# Mutating an antibody Fv against a chorismate mutase

The target was chorismate mutase from Streptosporangiales.

Target sequence: MSNHSASASPAPRDASTNEEIRRLRGRIDQMDDELAELLERRALVAARVQRLKPVGYFAGRDMRRERELVERMAERAPRLGPERLAAIMGEVISAGLAAAEEEAAHTA

Starting Fv, numbered sequentially along each chain: VH: EVQLVESGGGLVQPGGSLRLSCAASGFTLDKYAIHWVRQAPGKGLEWVASIKVGDGDTSYADSVKGRFTISADTSKNTAYLQMNSLRAEDTAVYYCARDGRKGSKDPEDLGHYWGQGTLVTVSS VL: DIQMTQSPSSLSASVGDRVTITCRASQSILSYLAWYQQKPGKAPKLLIYSASTLQSGVPSRFSGSRSGTDFTLTISSLQPEDFATYYCQQDYIRPATFGQGTKVEIK

Co-folded model of the target and the binder:
């Protein structure tokens, strides 16, 4: 009885793996384009909000509002979770405030 | 002429209550934020509470949260600070203040105004 | 909470001197910083907001600047009416916090 074990020749993994990586990165690129558009629209709305805020008090960040926002976002994005989302949104909000500040200086 | 006039300060025992008033004239409260800031004798300034009168959004310093309540009555053009469960460390001159509105085209909206202050003393 | 550290705590200067007061934030506050002047027995008066914008009616000898988290109030030529205590205040993140103050005394 011939014990024919077909020795598994390794598949050409590098080519197939590289092709799948390129395809997945292409999908991420599309998502990043959509994210950039959302960030731009968000920054424009945030700038309008800043024009309405009083000078001197509460002109910057509202941490209670940010906490509530992050809790809602975590329900929709559980993989990131509330802590990572808080860090991400902190940077998004800070950047929007900085951009609004620059816009106000140019229109003065 | 824009003015803010505080009243209602006085001597009160620990655990007592007091209500401060901030009467506004020369403008209507409804589109502004009103703040209470206090200053203990010989000390610096400490923010206490704020209200955005138009939408009723309020905020409080941690040291007063749960004990103090800021409010406004637009029909009387007056803001209030209800102070409950007073402690010795609440002894201070209490100022009310109105911020300007950033980005407003109306020059009247850009000014910052403070009242003269009202003294609150919490002592046995 | 964001701590605001002022220096010096007090200073004495002569009329005509250039006076510099500094304020350092414990973290970034962008330009969300105001300067106040308070004379004895009086309410504080806003001098500068947004780090460098002079409030209406404030003399031009007052100016503000920012370098990172370090902020400076400058009085270019001190006048007798500038005897007061000066406070910085951040309004970037609640609670809004003040520096401990700098007392300026005229010799």
């Amino acid at each position: 009885m011939s014990n024919h074990s077909a020795s598994a020749s390794p598949a050409p993994r590098d080519a197939s793996t590289n092709e799948e990586i390129r395809r997945l990165r292409g999908r991420i690129d599309q998502m990043d384009d959509e994210l950039a558009e959302l960030l731009e629209r968000r920054a424009l709305v945030a700038a309008r909000v800043q024009r309405l805020k009083p000078v001197g008090y509460f002109a910057g960040r509202d941490m209670r509002r940010e906490r509530e926002l992050v809790e809602r976002m975590a329900e929709r994005a559980p993989r990131l979770g509330p802590e990572r989302l808080a860090a991400i949104m902190g940077e998004v909000i800070s950047a929007g405030l900085a951009a609004a500040e620059e816009e106000a200086a140019h229109t003065a | 002429e824009v003015q803010l006039v505080e009243s209602g300060g006085g001597l009160v025992q620990p655990g007592g209550s007091l209500r401060l008033s901030c009467a506004a004239s020369g403008f209507t409260l409804d589109k502004y934020a009103i703040h209470w800031v206090r200053q203990a004798p010989g000390k610096g300034l400490e923010w206490v509470a704020s209200i955005k009168v138009g939408d009723g959004d309020t905020s409080y310093a941690d040291s007063v949260k749960g004990r103090f309540t800021i409010s406004a009555d637009t029909s009387k053009n007056t803001a209030y600070l209800q102070m409950n469960s007073l402690r010795a460390e609440d002894t201070a001159v209490y100022y009310c203040a109105r911020d300007g509105r950033k980005g407003s085209k109306d020059p009247e909206d850009l000014g910052h105004y403070w009242g003269q202050g009202t003294l609150v003393t919490v002592s046995s | 909470d964001i701590q605001m550290t002022q220096s010096p705590s007090s200073l004495s200067a002569s009329v005509g001197d250039r006076v510099t007061i500094t304020c350092r934030a414990s973290q970034s506050i962008l330009s969300y910083l105001a300067w106040y002047q308070q004379k004895p027995g009086k309410a504080p008066k806003l001098l500068i907001y947004s780090a460098s914008t002079l409030q209406s009616g404030v003399p031009s000898r007052f100016s503000g600047s920012r370098s990172g988290t370090d902020f400076t109030l400058t009085i270019s030529s001190l006048q007798p009416e500038d005897f007061a205590t000066y406070y910085c205040q951040q309004d970037y993140i609640r609670p809004a916090t003040f520096g401990q103050g700098t007392k300026v005394e005229i010799k």

Nothing here was tested at the bench: the structures and all effects on binding are a model's predictions.

## VL CDR3 and the nearby framework

Step 1 was VL I93P, at a CDR3 isoleucine that rested against the target's R61 and M63 (from here on, residues without a VH or VL label belong to the target). The variant lost predicted affinity and was dropped. It gave no reliable pose, so there were no new contacts to inspect. Proline restricts the backbone and may have distorted a loop whose neighboring residue, VL Y92, made a main-chain hydrogen bond with R61.

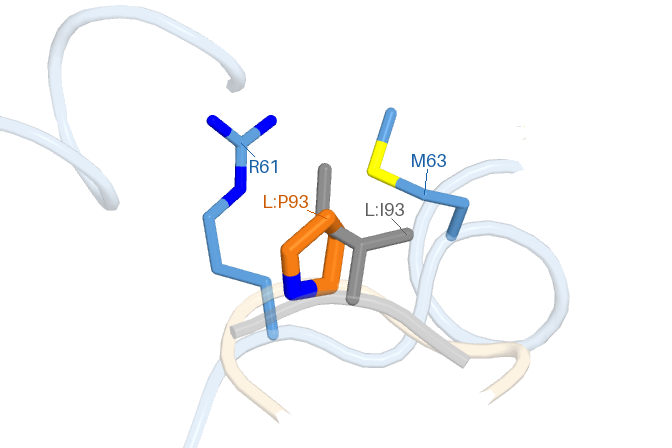
VL I93P beside R61 and M63, with the old side chain in gray, the new one in orange and target residues in blue. These views use one predicted model apiece and draw its polar contacts as dashes; the text follows the consensus of the predictions, so the two can differ.

Step 2 combined VL Y49W and VL D91S. The framework tyrosine lay against V55, while the aspartate touched G56 and Y57 and hydrogen-bonded to the backbone at G56 and G60. The pair made a better predicted binder and became the parent, the design on which further mutations were built. The tryptophan only brushed Y57, and the serine sat loosely along G56 to G60. These light contacts did not explain the gain, and neither mutation could be credited alone.

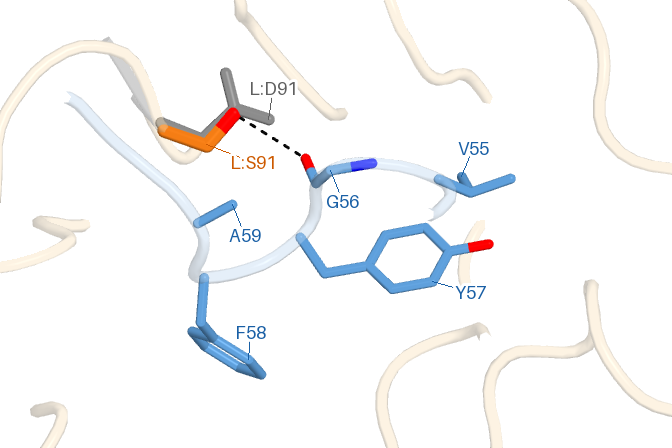
VL D91S alongside the target stretch from V55 to A59.

Step 3, VL Y92Q, replaced a tyrosine that hydrogen-bonded with R61 and leaned on both R61 and L97. With glutamine in place, the modelled binder fell far short of the parent and was discarded. No dependable pose emerged. The ring probably mattered, since it offers a broad face to arginine and leucine side chains that a flexible amide cannot supply.

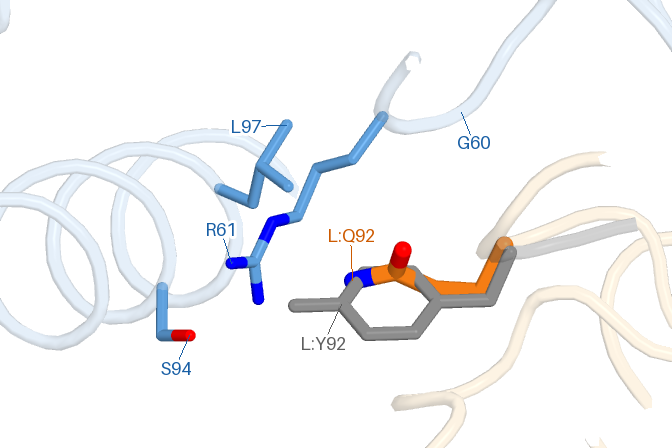
VL Y92Q among G60, R61, S94 and L97.

## VH CDR3

Step 4 was VH H112L, at the base of CDR3, where the histidine touched Y57. Predicted affinity increased as a result, and the leucine was carried forward. It contacted F58 as well as Y57. A nonpolar side chain likely suited these two aromatic rings better than an imidazole, whose nitrogens need hydrogen-bond partners when buried.

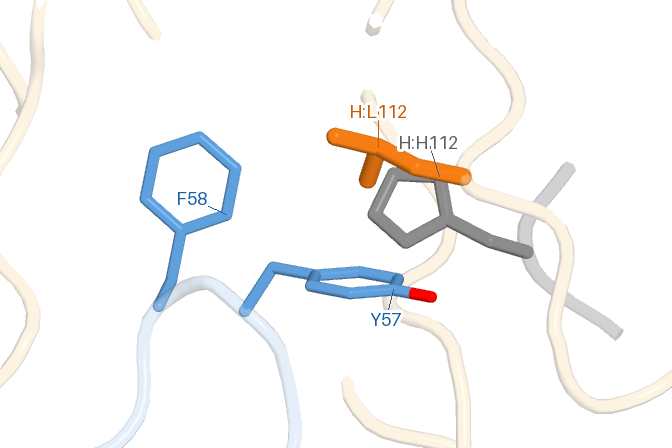
VH H112L next to Y57 and F58.

Step 5, VH G103P, changed a glycine that only grazed P54. Predicted affinity came out about level, so the parent stayed. The proline skimmed R51 and L52. Elsewhere VH W47 picked up F58, and VH D99 traded contacts with Y57 and F58 for a hydrogen bond to the G56 backbone. This peripheral position seemed to tolerate a stiffer residue without profiting from it.

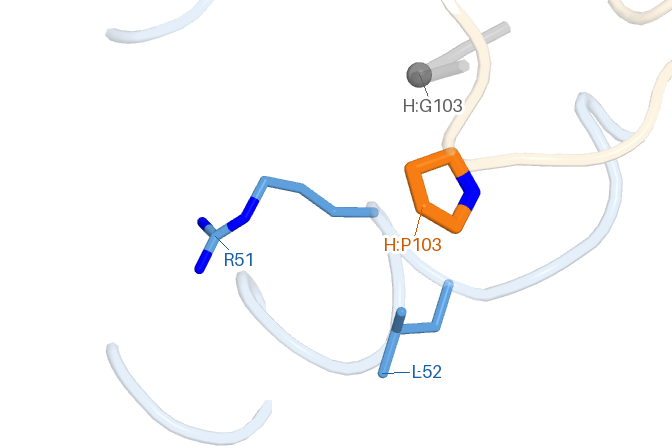
VH G103P near R51 and L52, with the old binder laid onto the new pose.

## VL contacts with the target's C-terminal helix

Step 6 was VL Y32L in CDR1, where the tyrosine by now made only glancing contact with L97. This gave a better binder in the prediction, and it became the parent. The leucine settled against E101, although VL L30 lost L97 and VL S31 lost its backbone hydrogen bond to E101. Across the interface, VH D55 gained a salt bridge with K53, VH R101 reached P54 and VH K102 reached G56. The smaller side chain may have let the whole Fv seat differently.

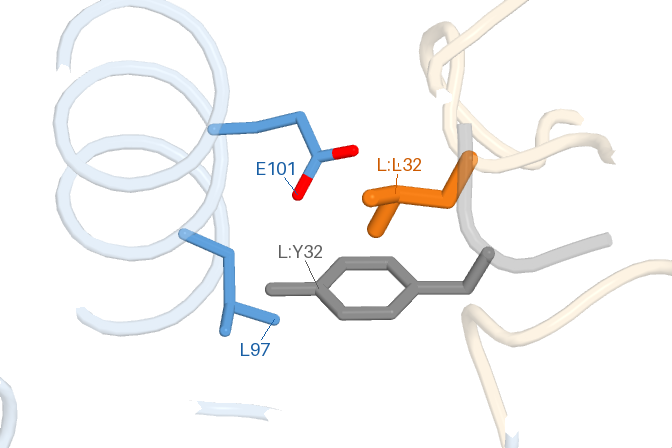
VL Y32L with L97 and E101.

Step 7, VL W49I, altered a tryptophan that now spanned Y57 and the helix residues A104, A105 and A108. With isoleucine there, the design was predicted to underperform the parent, and tryptophan stayed. Of those partners, the isoleucine kept only Y57. Alanines leave a fairly flat, nonpolar helix surface, and a broad indole could probably cover it while still reaching the tyrosine.

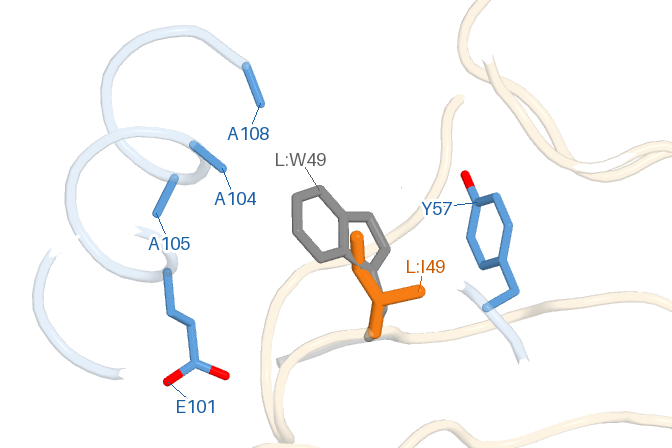
VL W49I with Y57, E101, A104, A105 and A108.

## VH CDR2

Step 8 was VH V53L, at a valine with no consistent target contact. Computed affinity held roughly steady, and the mutation was not kept. The leucine found no partner either, and a new hydrogen bond from the VH G103 backbone to T107 brought no evident benefit. That was unsurprising for a conservative swap outside the contact surface.

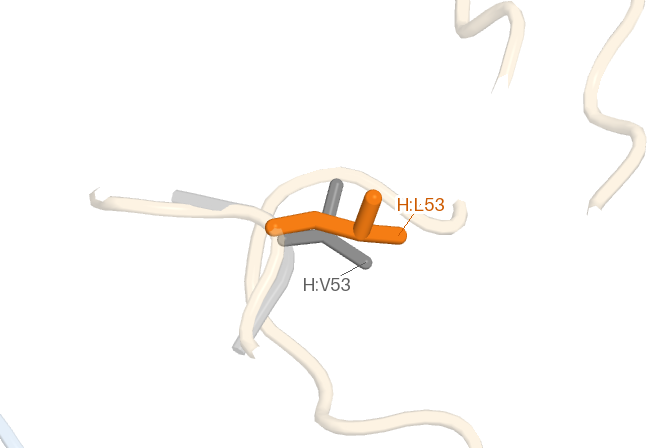
VH V53L, with no target residue close enough to be drawn.

## VL CDR1

Step 9, VL L30K, replaced a leucine that sat against A98. The variant showed a large loss of predicted affinity and was set aside. The lysine only skirted E91 and S94, forming no salt bridge, and VL Y92 slipped from L97 to S94. A charged side chain was probably a poor match for the nonpolar patch at L97 and A98, even with a glutamate nearby.

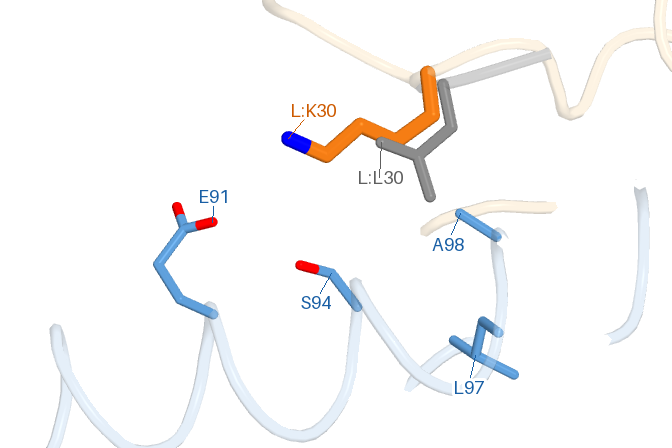
VL L30K near E91, S94, L97 and A98.

## Around the target's Y57 and F58

Step 10 was VH D99T. This CDR3 aspartate lay against G56 and hydrogen-bonded to the backbone of Y57 and F58. The result was a worse predicted binder, so the aspartate remained. Threonine touched F58 but made neither bond, and VH contacts with K53, P54 and V55 were lost too. A carboxylate can accept hydrogen bonds from consecutive backbone NH groups, which likely held this loop in a way that a short hydroxyl side chain could not.

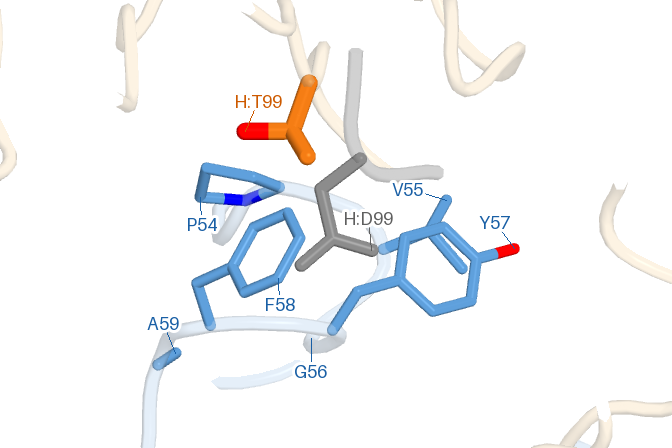
VH D99T beside the target loop from P54 to A59.

Step 11 paired VH L112Y with VL Q89L. The leucine contacted Y57 and F58, and the CDR3 glutamine hydrogen-bonded to the Y57 backbone. With both in place, the model put the binder far behind the parent, and neither was kept. The pose shifted: VH Y112 retained only Y57, while VL L89 touched both rings but could not form the hydrogen bond. Extra bulk, the loss of a polar partner, or both may have been responsible, and new VL contacts with Y57 did not compensate.

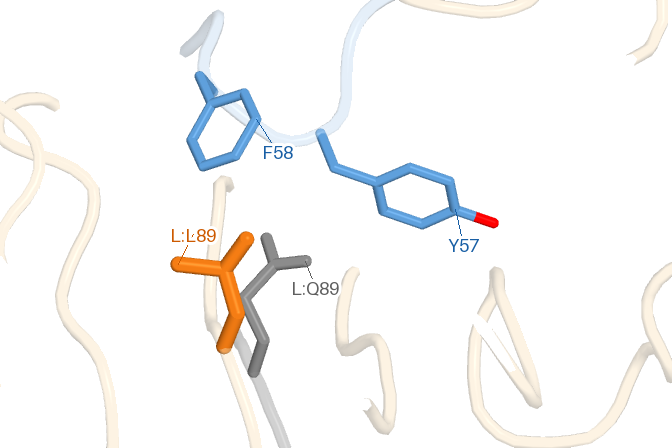
VL Q89L next to Y57 and F58.

## The VL side of the interface

Step 12 brought together VL W49Y, I93Q and R94I. The tryptophan bridged Y57 and the helix alanines, and the isoleucine touched R61 and M63. The arginine ran along G60 to D62, hydrogen-bonding to the backbone and forming a salt bridge with D62. Predicted affinity decreased, and the set was dropped. VL Y49 kept only Y57, VL Q93 preserved both contacts, and VL I94 held the main-chain bond to R61 but lost the G60 bond and the salt bridge. Positions 49 and 94 were the likelier causes, though this step could not separate them.

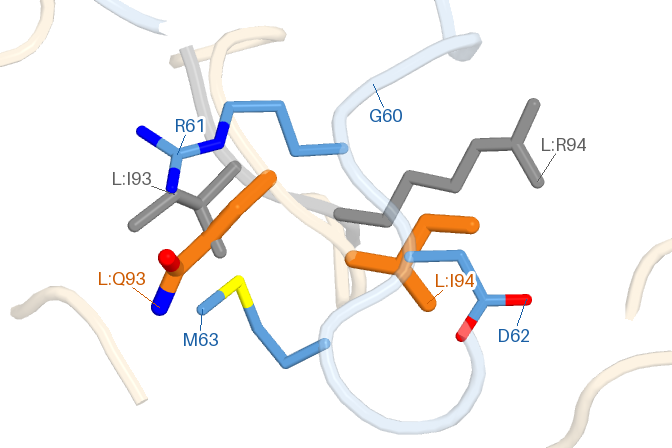
VL R94I and I93Q along G60, R61, D62 and M63.

Step 13, VL L30R, returned to the leucine against A98. Predicted affinity fell sharply, and the parent was unchanged. The arginine touched and hydrogen-bonded to S94, but VL Y92 lost L97 and VL W49 lost A104 and A108. As with lysine, a long cationic residue left A98 and seemed to loosen the neighboring nonpolar contacts, at a cost the new hydrogen bond did not repay.

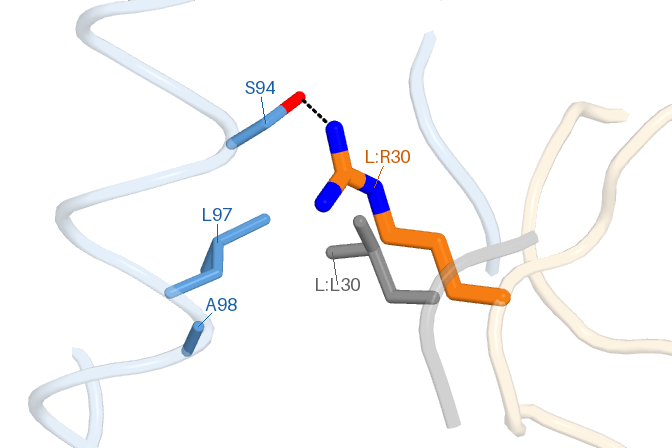
VL L30R with S94, L97 and A98.

## The CDR3 loops and VH CDR1

Step 14 combined VH R101K and VL S91G. The arginine rested on P54, and the serine lightly touched Y57 through G60. Together they made a much worse binder in the model and were discarded. The lysine merely grazed V55, the glycine stayed loosely near the loop, and VH D99 lost its hydrogen bond to F58. Giving up the flat guanidinium against P54 could have hurt, as could the flexibility of glycine, but neither was tested alone.

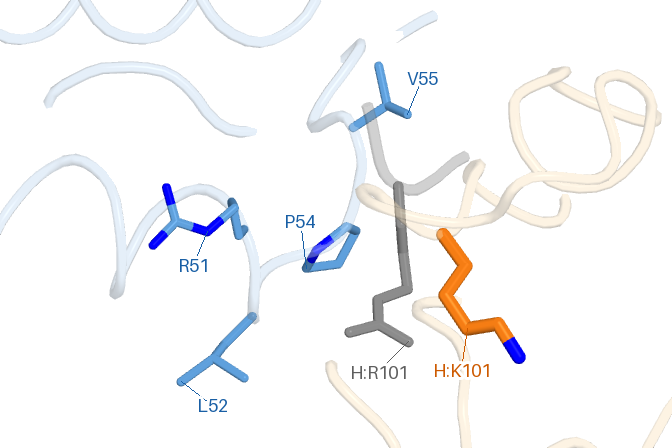
VH R101K near R51, L52, P54 and V55.

Step 15 was VL I93H, again at the isoleucine touching R61 and M63. With histidine in place, the design was predicted to bind far more weakly than the parent, so it went no further. The histidine contacted and hydrogen-bonded to R61 but let go of M63, while VL Y92 lost L97 and VL S50 lost a hydrogen bond to E101. The ring probably fitted this spot less well than isoleucine, despite the added polar contact.

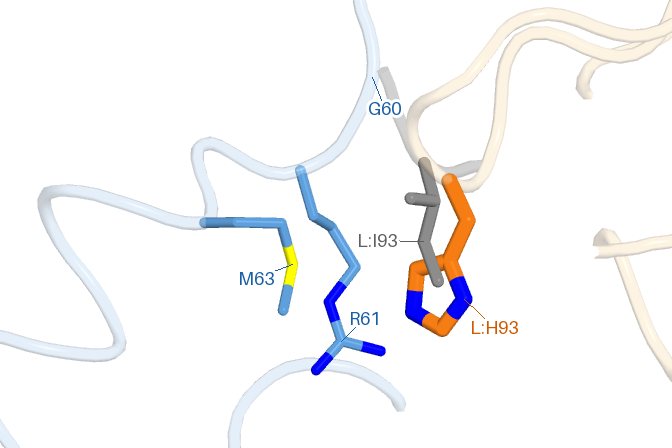
VL I93H with G60, R61 and M63.

Step 16, VH G111M, put a side chain on a CDR3 glycine that just reached Y57. Predicted affinity dropped steeply as a result, and glycine was retained. The variant had no trustworthy pose, so the cause was uncertain. Methionine may have crowded the space for Y57 and F58, or the loop may have needed a backbone shape that favors glycine.

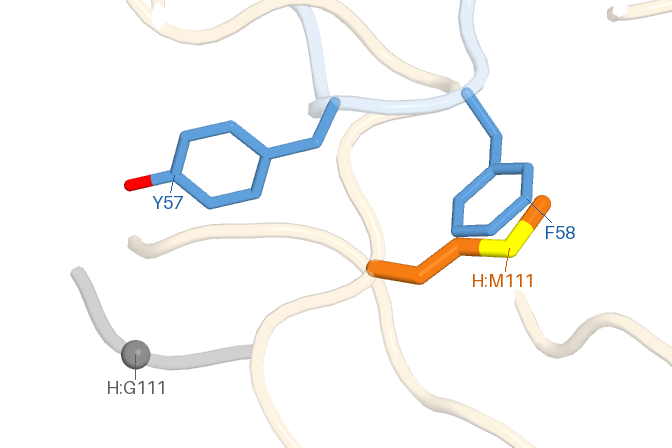
VH G111M near Y57 and F58, with the variant laid onto the earlier design's pose.

Step 17 combined VH Y32F in CDR1 with VH D109E and L110K in CDR3. The tyrosine and aspartate had no lasting target contacts, and the leucine hydrogen-bonded to Y57 through its backbone. The variant gained predicted affinity and became the parent. VH F32 brushed P54, VH E109 remained out of contact, and VH K110 kept the backbone bond. VH A33 moved onto P54 and V55 and VH K52 onto P54, while the K53 salt bridge and the main-chain bond to V55 disappeared. The benefit may have been indirect, and it could not be assigned to any one mutation.

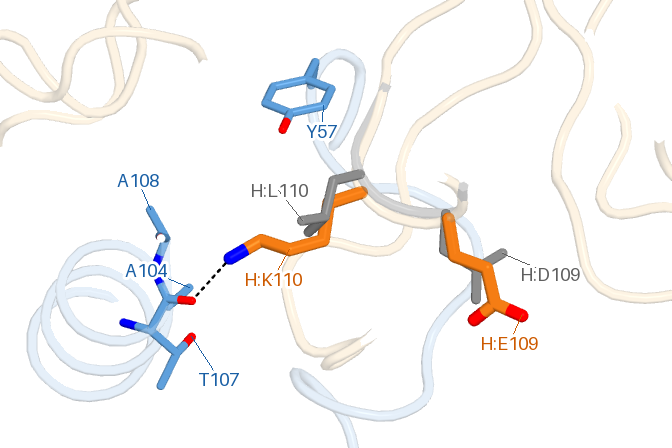
VH L110K and D109E with Y57, A104, T107 and A108.

## VL CDR1 and the helix

Step 18 was VL L32Q, at the leucine lying against E101. This gave a far worse predicted binder and was not kept. The glutamine hardly reached E101, VL L30 lost a contact with S94, and VL W49 came away from A104 and A105. Since leucine had also beaten tyrosine here, the site seemed to prefer a compact nonpolar side chain, perhaps lying along the glutamate's methylene groups.

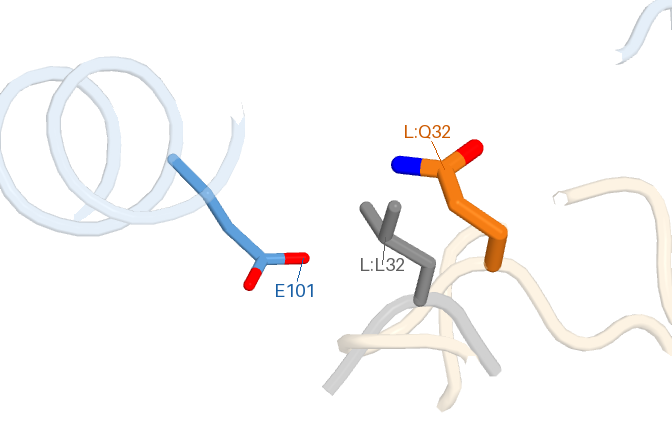
VL L32Q beside E101.

## What the predictions favor on this target

The best design was the one from step 17, predicted to bind far better than the start, with a confidently modelled interface. It carried VH Y32F, D109E, L110K and H112L, together with VL Y32L, Y49W and D91S.

Final sequence: VH: EVQLVESGGGLVQPGGSLRLSCAASGFTLDKFAIHWVRQAPGKGLEWVASIKVGDGDTSYADSVKGRFTISADTSKNTAYLQMNSLRAEDTAVYYCARDGRKGSKDPEEKGLYWGQGTLVTVSS VL: DIQMTQSPSSLSASVGDRVTITCRASQSILSLLAWYQQKPGKAPKLLIWSASTLQSGVPSRFSGSRSGTDFTLTISSLQPEDFATYYCQQSYIRPATFGQGTKVEIK

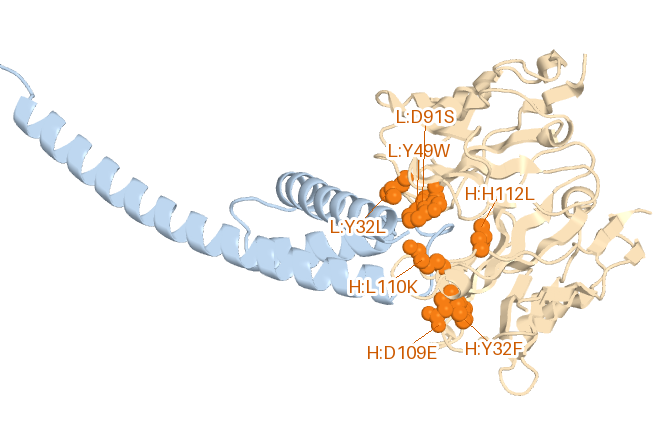
The whole final complex, with the target in pale blue, the binder in pale orange and side chains that differ from the start as orange spheres.

At the center, the predictions favored a largely nonpolar pocket for Y57 and F58, with leucine at VH 112 and glycine at VH 111. Framework residues VH V37, VH W114, VL L46 and VL F98 completed the lining. The target loop's backbone also needed polar partners, chiefly aspartate at VH 99. VL Q89 and VH R101 served that role too and looked worth keeping, although each was changed only as part of a pair.

Along the target's helix, the preference was for leucine at VL 30 and VL 32 and a broad tryptophan at VL 49. Around R61, it was for tyrosine at VL 92 and isoleucine at VL 93, with arginine at VL 94 probably helping through D62.

The predictions argued against positive charge at VL 30, glutamine at VL 32 or VL 92, proline or histidine at VL 93, a smaller residue at VL 49, and added bulk at VH 111. New hydrogen bonds did not make up for lost nonpolar contact in steps 13 and 15, so the safer course on this target appeared to be preserving the nonpolar fit and the existing bonds to the Y57 and F58 backbone.